How does a small helical protein grip a surface that mixes exposed backbone, hydrophobic side chains and charges of both signs? Binding strips water from the polar groups it covers, so the binder must replace their hydrogen bonds while fitting closely against their nonpolar neighbours. Here that surface belongs to an acyl-CoA synthetase from Vibrio, and the binder is an 86-residue minibinder. All structures and changes in binding come from computation, not from measurement.

The target sequence, possibly a single domain: MKTFITIAAGLLTTFAVSAAQLETVHRDTMLTSDSFGTKSEALNAGFNMYESLNTASNRQLRSKLTTFADNVVGGISVESAQVRIEEVPVSRNKIEYRAVVDVDYNYKARRSND

The starting binder: SPEYREKVRAYRDDLRTYLNQLLKRNISPEVRAKVERLLKAIESVNSAAILKLIMKMLDVYERNKLPESVLSAILDVSLAIIKAAQ

Here is the predicted structure of the unmutated complex.
């Protein structure tokens, strides 16, 4: 209970107020493919997603990776990406597979003086 | 003003991107339904402050790897805030 109360109090904090200076924000997230009938198809989809991150423009990265309303200056840098496969039960006797790409990324953000 | 409306659009787009990512995750049917409701509700939100608040709550959930029960609570609060503003 106390842990959830502490987390809930943190949820009500809007953001730290600082002078207009840049800081590096580090994030991670999961990008998920559609599911497929075979692991091979899922792995292929995951590899394609991985390659798309490596070749994406800054505009494309902004559309794929959320910055949670930060005031971003410059572009998003992808630090790492790793593909893994998840099983997706679709019926009592049928498993499909999907790729999950675990992405670590960073960007510079400006804090408001407000 | 045009600048404010663009900010609202940018925040809505960012929030939509994240909520669509959540729908692809292994989340319970109950929480999935709340995400779908929030996705629909944000399309009519014209307050940058409300959109930013929702994003910052989701940021805490995502950044701290919190359990799904916290996400569920955030979604409930978000929907309530939007309803109160209508």
């Amino acid at each position: 209970m106390k842990t959830f109360i502490t987390i809930a109090a943190g949820l009500l904090t809007t953001f730290a107020v600082s002078a207009a200076q840049l800081e590096t924000v580090h994030r991670d997230t999961m990008l998920t493919s559609d599911s497929f009938g075979t692991k091979s198809e899922a792995l292929n989809a995951g590899f394609n997603m991985y390659e798309s991150l490596n070749t994406a423009s800054n505009r494309q990265l902004r559309s794929k990776l959320t910055t949670f309303a930060d005031n971003v200056v410059g572009g998003i840098s992808v630090e790492s990406a790793q593909v893994r496969i998840e099983e997706v039960p679709v019926s009592r006797n049928k498993i499909e597979y999907r790729a999950v790409v675990d992405v670590d990324y960073n960007y510079k953000a400006r804090r408001s003086n407000d | 003003s045009p600048e404010y409306r663009e900010k609202v659009r940018a925040y809505r787009d960012d929030l939509r991107t994240y909520l669509n990512q959540l729908l692809k995750r292994n989340i319970s049917p109950e929480v999935r339904a709340k995400v779908e409701r929030l996705l629909k509700a944000i399309e009519s939100v014209n307050s940058a402050a409300i959109l930013k608040l929702i994003m910052k709550m989701l940021d805490v959930y995502e950044r701290n790897k919190l359990p799904e029960s916290v996400l569920s609570a955030i979604l409930d609060v978000s929907l309530a805030i939007i309803k109160a503003a209508q």

The binder engages mainly through helices 1 and 3. Its Tyr18, Met55, Asp59 and Glu62 surround Phe68 in a target loop, while its Asp14 hydrogen-bonds to that loop's backbone. Each step is compared with the parent sequence, the best design up to that point.

Asp14→Glu + Tyr18→Phe is expected to help. On helix 1, Glu14 keeps the backbone hydrogen bonds to target Thr67, Phe68 and Ala69, and adds packing and a bond to the Thr67 side chain. Phe18 lies against target Thr66 and Phe68 as tyrosine did, with no hydroxyl to accommodate. Either mutation could be responsible, and both enter the parent sequence.

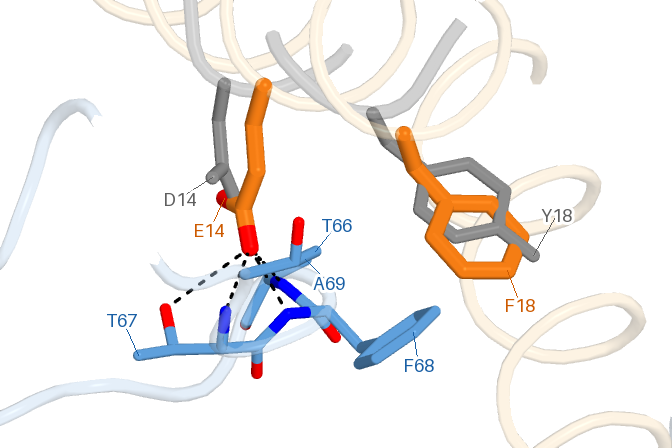
Asp14→Glu + Tyr18→Phe beside target Thr66 to Ala69, with old side chains gray, new ones orange and target residues blue. Each close-up shows one of several predicted models, with close polar atoms joined by dashes; the discussion ignores those that don't recur across predictions.

Arg63→Glu is expected to hurt badly. Binder Arg63 sits on helix 3 near target Arg27, so reversing its charge looks attractive on paper. Yet the variant has no reliably predicted binding position, a result the old contacts do not explain.

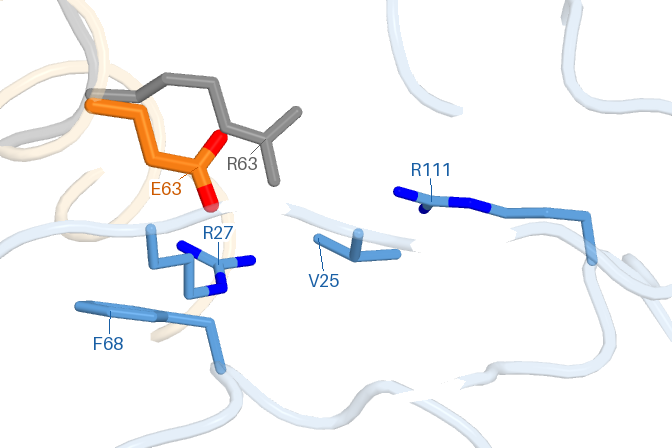
Arg63→Glu, laid onto the parent's pose, near target Val25, Arg27, Phe68 and Arg111.

Lys24→Asp + Asp59→Pro is also expected to hurt severely. In the parent, Lys24 contacts target Thr32 and Arg98, while Asp59 forms a salt bridge with target Arg27. The variant cannot be placed with confidence. Proline removes the charge and may distort helix 3, but its effect is not separated from its partner's.

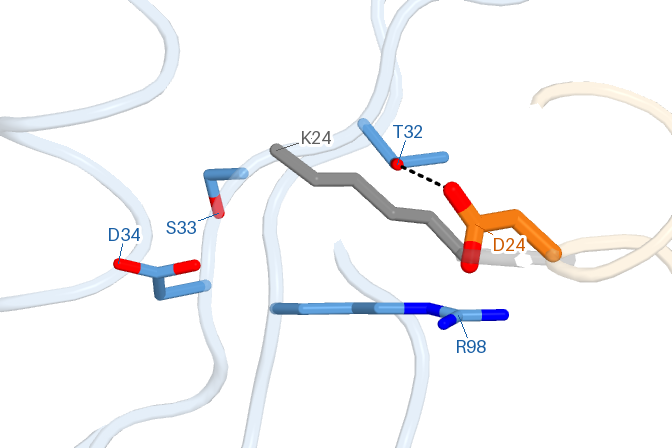
Lys24→Asp with target Thr32, Ser33, Asp34 and Arg98.

The next step, Phe18→Leu + Lys24→Tyr, is expected to hurt greatly. Leu18 still meets target Phe68 but no longer reaches Thr66, and binder Glu14 loses its packing on Phe68. Tyr24 rests on target Thr32 without the hydrogen bonds that lysine made. Thinner packing and lost polar contacts may both contribute.

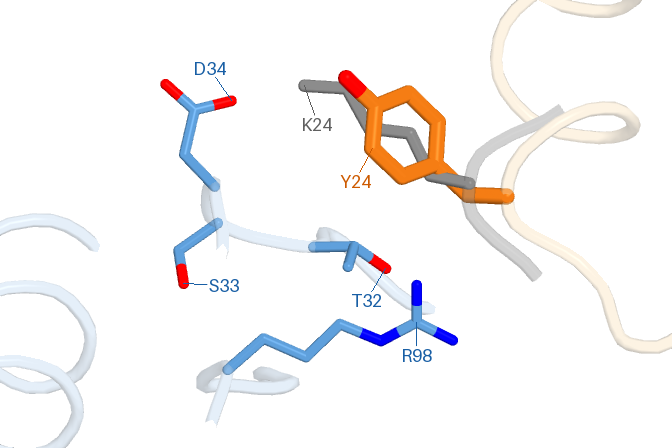
Lys24→Tyr near target Thr32, Ser33, Asp34 and Arg98.

Together, Arg25→Met + Lys65→Gln are expected to hurt a great deal. Both sit in binder loops, where Arg25 hydrogen-bonds to target Thr29 and Lys65 pairs with target Asp28. With neutral replacements, no convincing complex emerges, suggesting that at least one of these basic side chains matters.

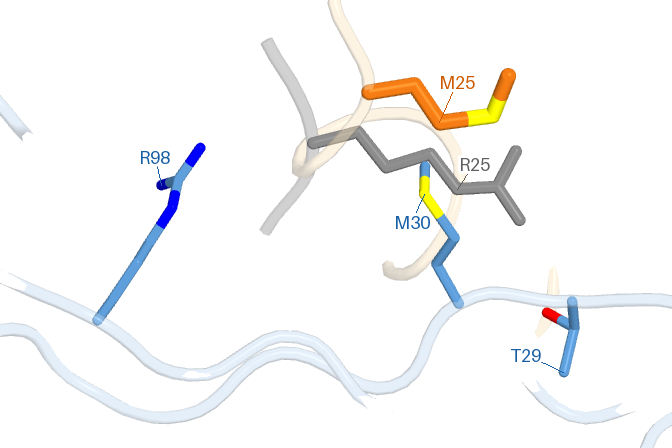
Arg25→Met beside target Thr29, Met30 and Arg98.

On helix 3, Met55→Lys + Asp59→Phe is expected to hurt sharply. The original residues both touch target Phe68, and the variant's placement is uncertain. Plausibly, lysine brings a charge into a nonpolar contact, while phenylalanine deprives target Arg27 of its acidic partner.

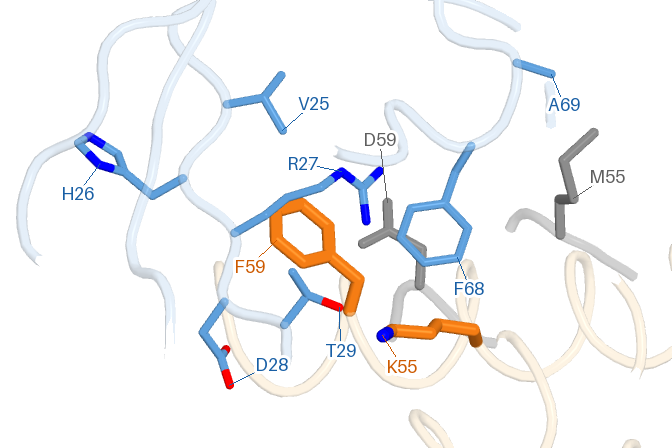
Met55→Lys + Asp59→Phe among target residues including Arg27, Phe68 and Ala69.

Asn26→Ile + Arg63→Gln is expected to hurt. Binder position 26 loses a faint contact with target Arg98, and Gln63 only grazes target Arg27. Again, removing the apparent repulsion brings no net benefit, although the loop mutation confounds this comparison.

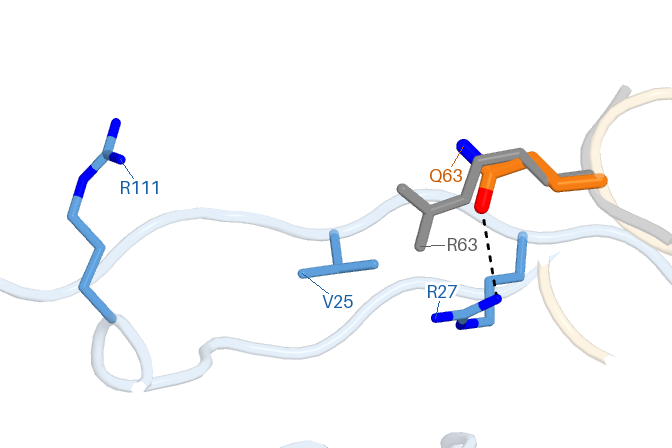
Arg63→Gln with target Val25, Arg27 and Arg111.

Leu53→Ile is expected to make little difference. Neither isomer keeps a contact with the target from this helix 3 position, and the parent sequence retains leucine.

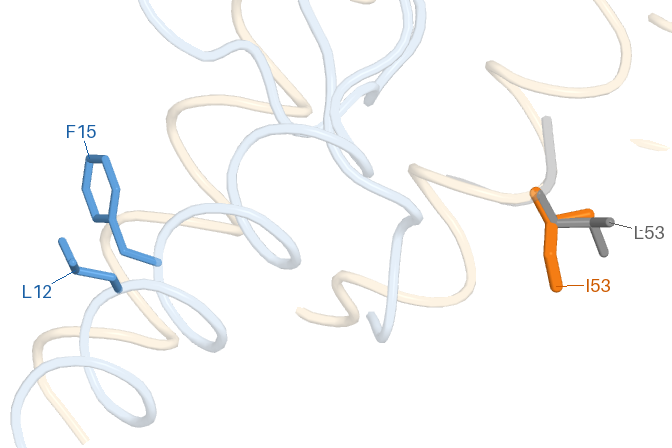
Leu53→Ile with target Leu12 and Phe15.

The pair Leu58→Phe + Ala73→Glu is expected to hurt. Phe58 packs against target Phe68, which leucine only brushed, while position 73 on helix 4 stays out of the interface. Added contact does not guarantee improvement: the ring may crowd its neighbours, or the glutamate may unsettle the binder itself.

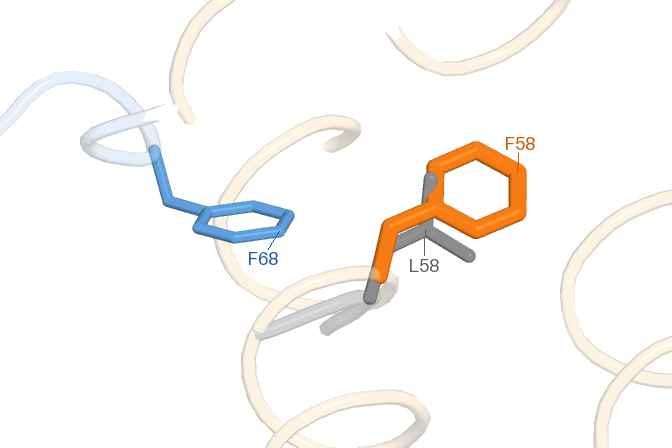
Leu58→Phe beside target Phe68.

The single mutation Met55→Leu is expected to help, and it joins the parent sequence. Leucine covers target Phe68 and Ala69 just as methionine did, and binder Glu14 even loses some packing. The contacts alone do not explain the gain, but a less flexible hydrophobic side chain may fit here at a lower entropic cost.

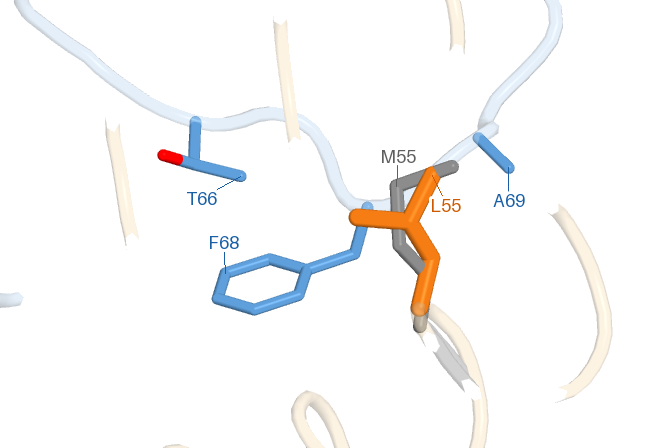
Met55→Leu with target Thr66, Phe68 and Ala69.

Little change is expected from Pro2→Ser + Arg9→Ala, which is not kept. Neither helix 1 position engages the target before or after. Elsewhere, binder Gln21 trades a backbone hydrogen bond with target Thr32 for one with Lys64.

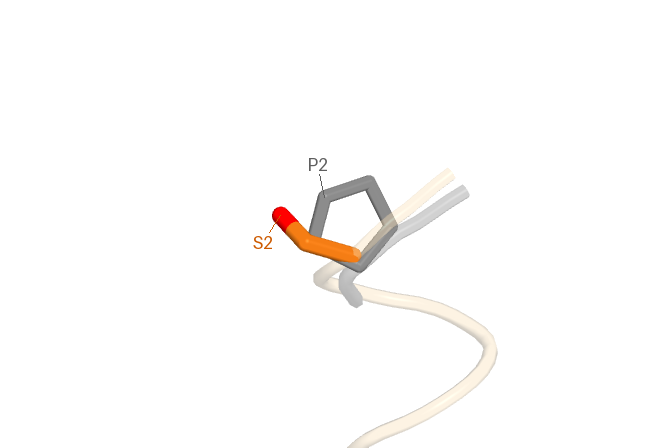
Pro2→Ser, with no target residue near enough to draw.

Phe18→Tyr + Leu58→Phe is expected to hurt. Both rings lie against target Phe68, and binder Lys7 gains a salt bridge to target Asp114, but binder Glu62 loses its hydrogen bond to target Thr29. Phe58 has now appeared in two unfavorable pairs, which casts suspicion on it without isolating it.

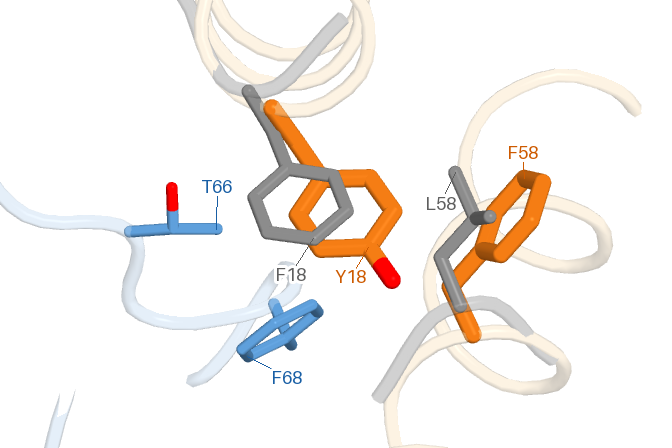
Phe18→Tyr + Leu58→Phe near target Thr66 and Phe68.

On its own, Glu14→Thr is expected to hurt. Threonine touches target Phe68 but gives up glutamate's hydrogen bonds to the target loop, and binder Lys56 loses its bond to that backbone too. A carboxylate can accept hydrogen bonds from successive backbone NH groups, a job for which a short hydroxyl side chain seems poorly suited.

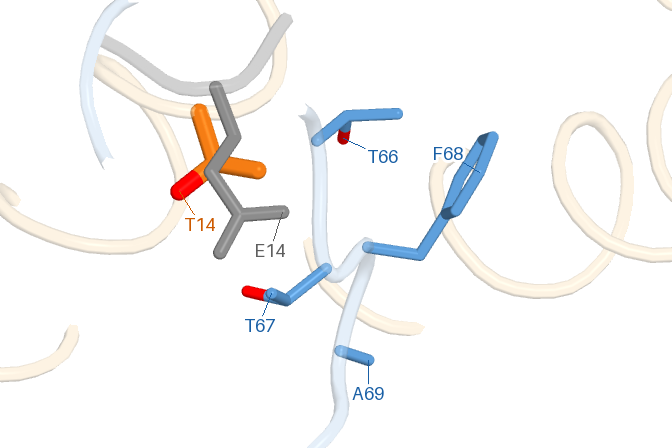
Glu14→Thr alongside target Thr66 to Ala69.

Ser72→Asp is expected to be roughly neutral and is left behind. This helix 4 position makes no lasting contact with the target in either form.

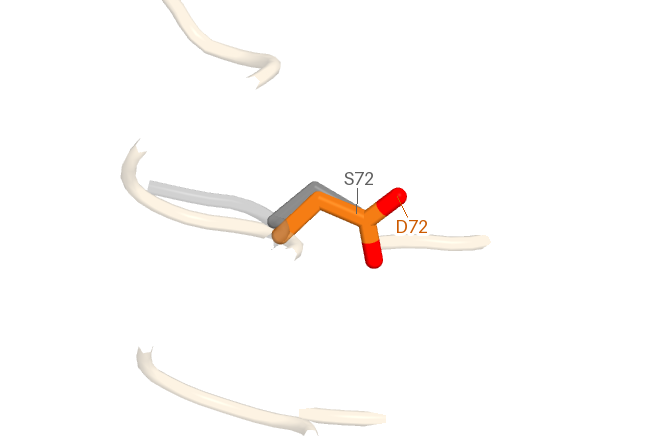
Ser72→Asp, with no target residue within drawing range.

The step Glu14→Asp + Gln21→Ile is expected to help, and both mutations are carried forward. The restored Asp14 bonds to the backbone of target Thr67, Phe68 and Ala69, and binder Phe18 regains contact with target Thr66. Ile21 gives up a hydrogen bond to target Thr32 but stays against Leu31. A nonpolar partner probably suits that leucine, though the two mutations cannot be credited separately.

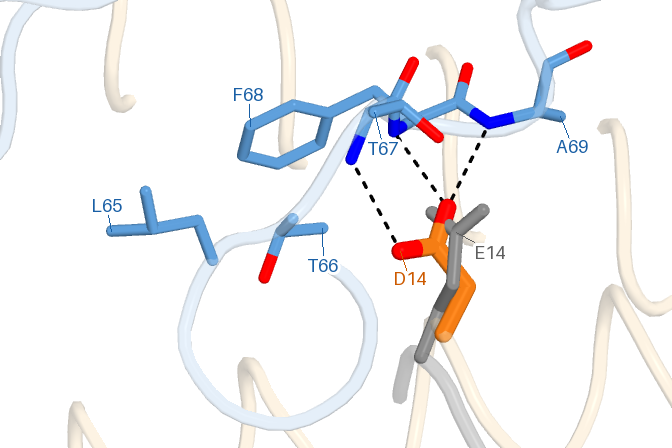
Glu14→Asp alongside target Leu65 to Ala69.

Arg25→His is expected to hurt. Histidine preserves the contacts with target Met30, but target Thr29 loses its hydrogen bonds to both this position and binder Glu62. Arginine's reach appears to support the polar network along this strand.

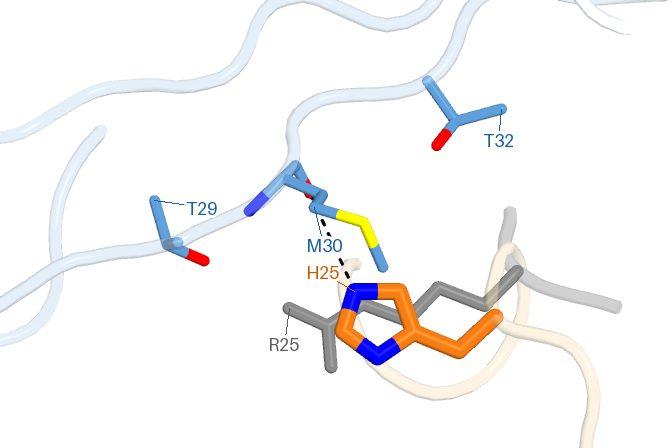
Arg25→His with target Thr29, Met30 and Thr32.

Leu55→Phe is expected to hurt substantially. The ring keeps target Phe68 and Ala69 and also reaches Thr66. However, binder Lys52 and Lys56 come off target Ala69, and binder Thr17 loses its bond to target Ser63. The extra bulk may prevent the surrounding interface from closing.

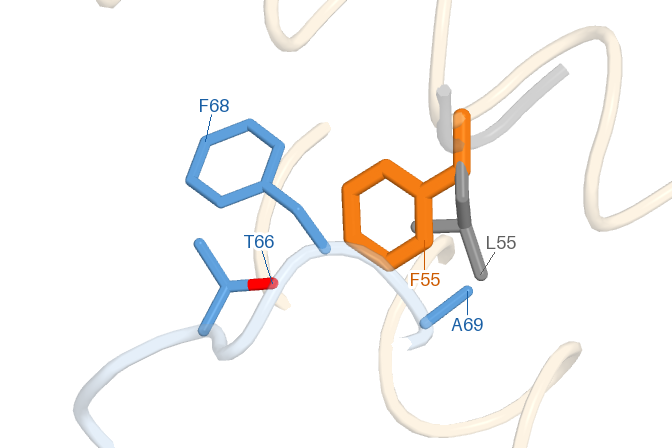
Leu55→Phe beside target Thr66, Phe68 and Ala69.

On helix 1, Thr17→His is expected to hurt badly. Both residues hydrogen-bond to the backbone of target Ser63, but histidine leans on Ser63 itself, whereas threonine nestles against target Lys64 and Leu65. Keeping the hydrogen bond is apparently not enough without the compact shape.

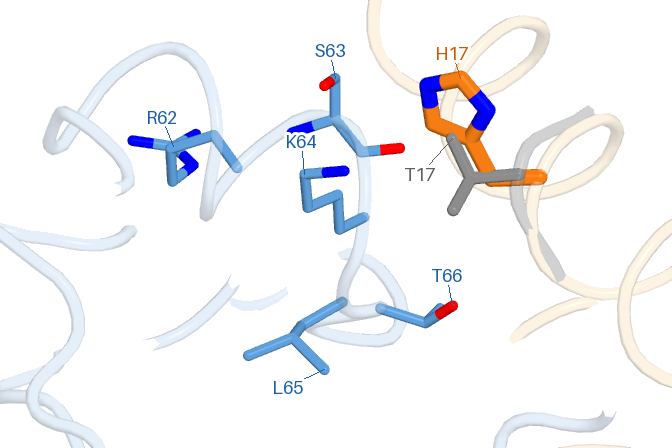
Thr17→His alongside target Arg62 to Thr66.

Asp59→Glu is expected neither to help nor to hurt appreciably, and it is not adopted. The longer acid retains the salt bridge to target Arg27 and the contact with Phe68, suggesting some freedom in length when the charge is preserved.

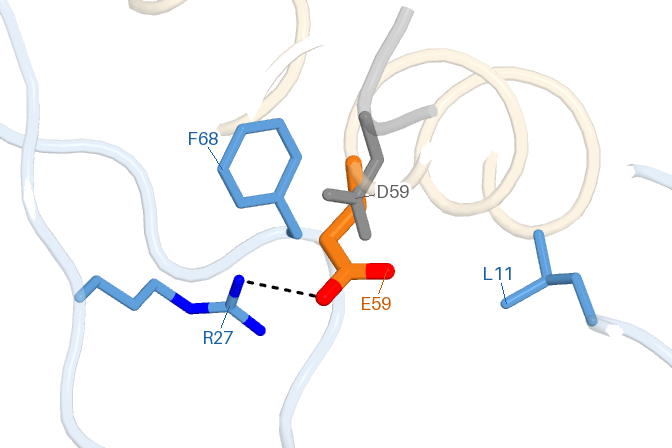
Asp59→Glu with target Leu11, Arg27 and Phe68.

The best design overall carries Tyr18→Phe + Gln21→Ile + Met55→Leu, with position 14 back at aspartate. It is predicted to bind far better than the start, and its interface is modelled with confidence.

Its sequence is: SPEYREKVRAYRDDLRTFLNILLKRNISPEVRAKVERLLKAIESVNSAAILKLILKMLDVYERNKLPESVLSAILDVSLAIIKAAQ

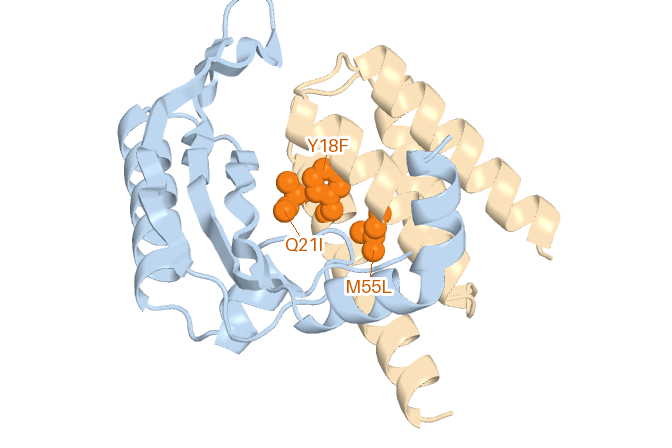
The whole final complex, with the target pale blue, the binder pale orange and the side chains that differ from the start as orange spheres.

For this target, the predictions favor a close hydrophobic fit around its Phe68, supplied by phenylalanine at binder position 18 and leucine at 55, with isoleucine at 21 against target Leu31. They favor a carboxylate at binder position 14 to meet the target loop's backbone, and a compact threonine at 17. Around that centre, they favor an acid at 59 for target Arg27 and arginine at 25 for target Thr29 and Met30. Binder Lys24 and Lys65 are worth retaining opposite target Asp34 and Asp28, although they were changed only in pairs.

The predictions disfavor an aromatic ring at binder position 55, histidine at 17 or 25, and threonine at 14. With less certainty, they also argue against a ring at 58, a charge at 55 and proline at 59. They favor keeping binder Arg63 as well, however tempting it is to reverse a charge that sits beside its like.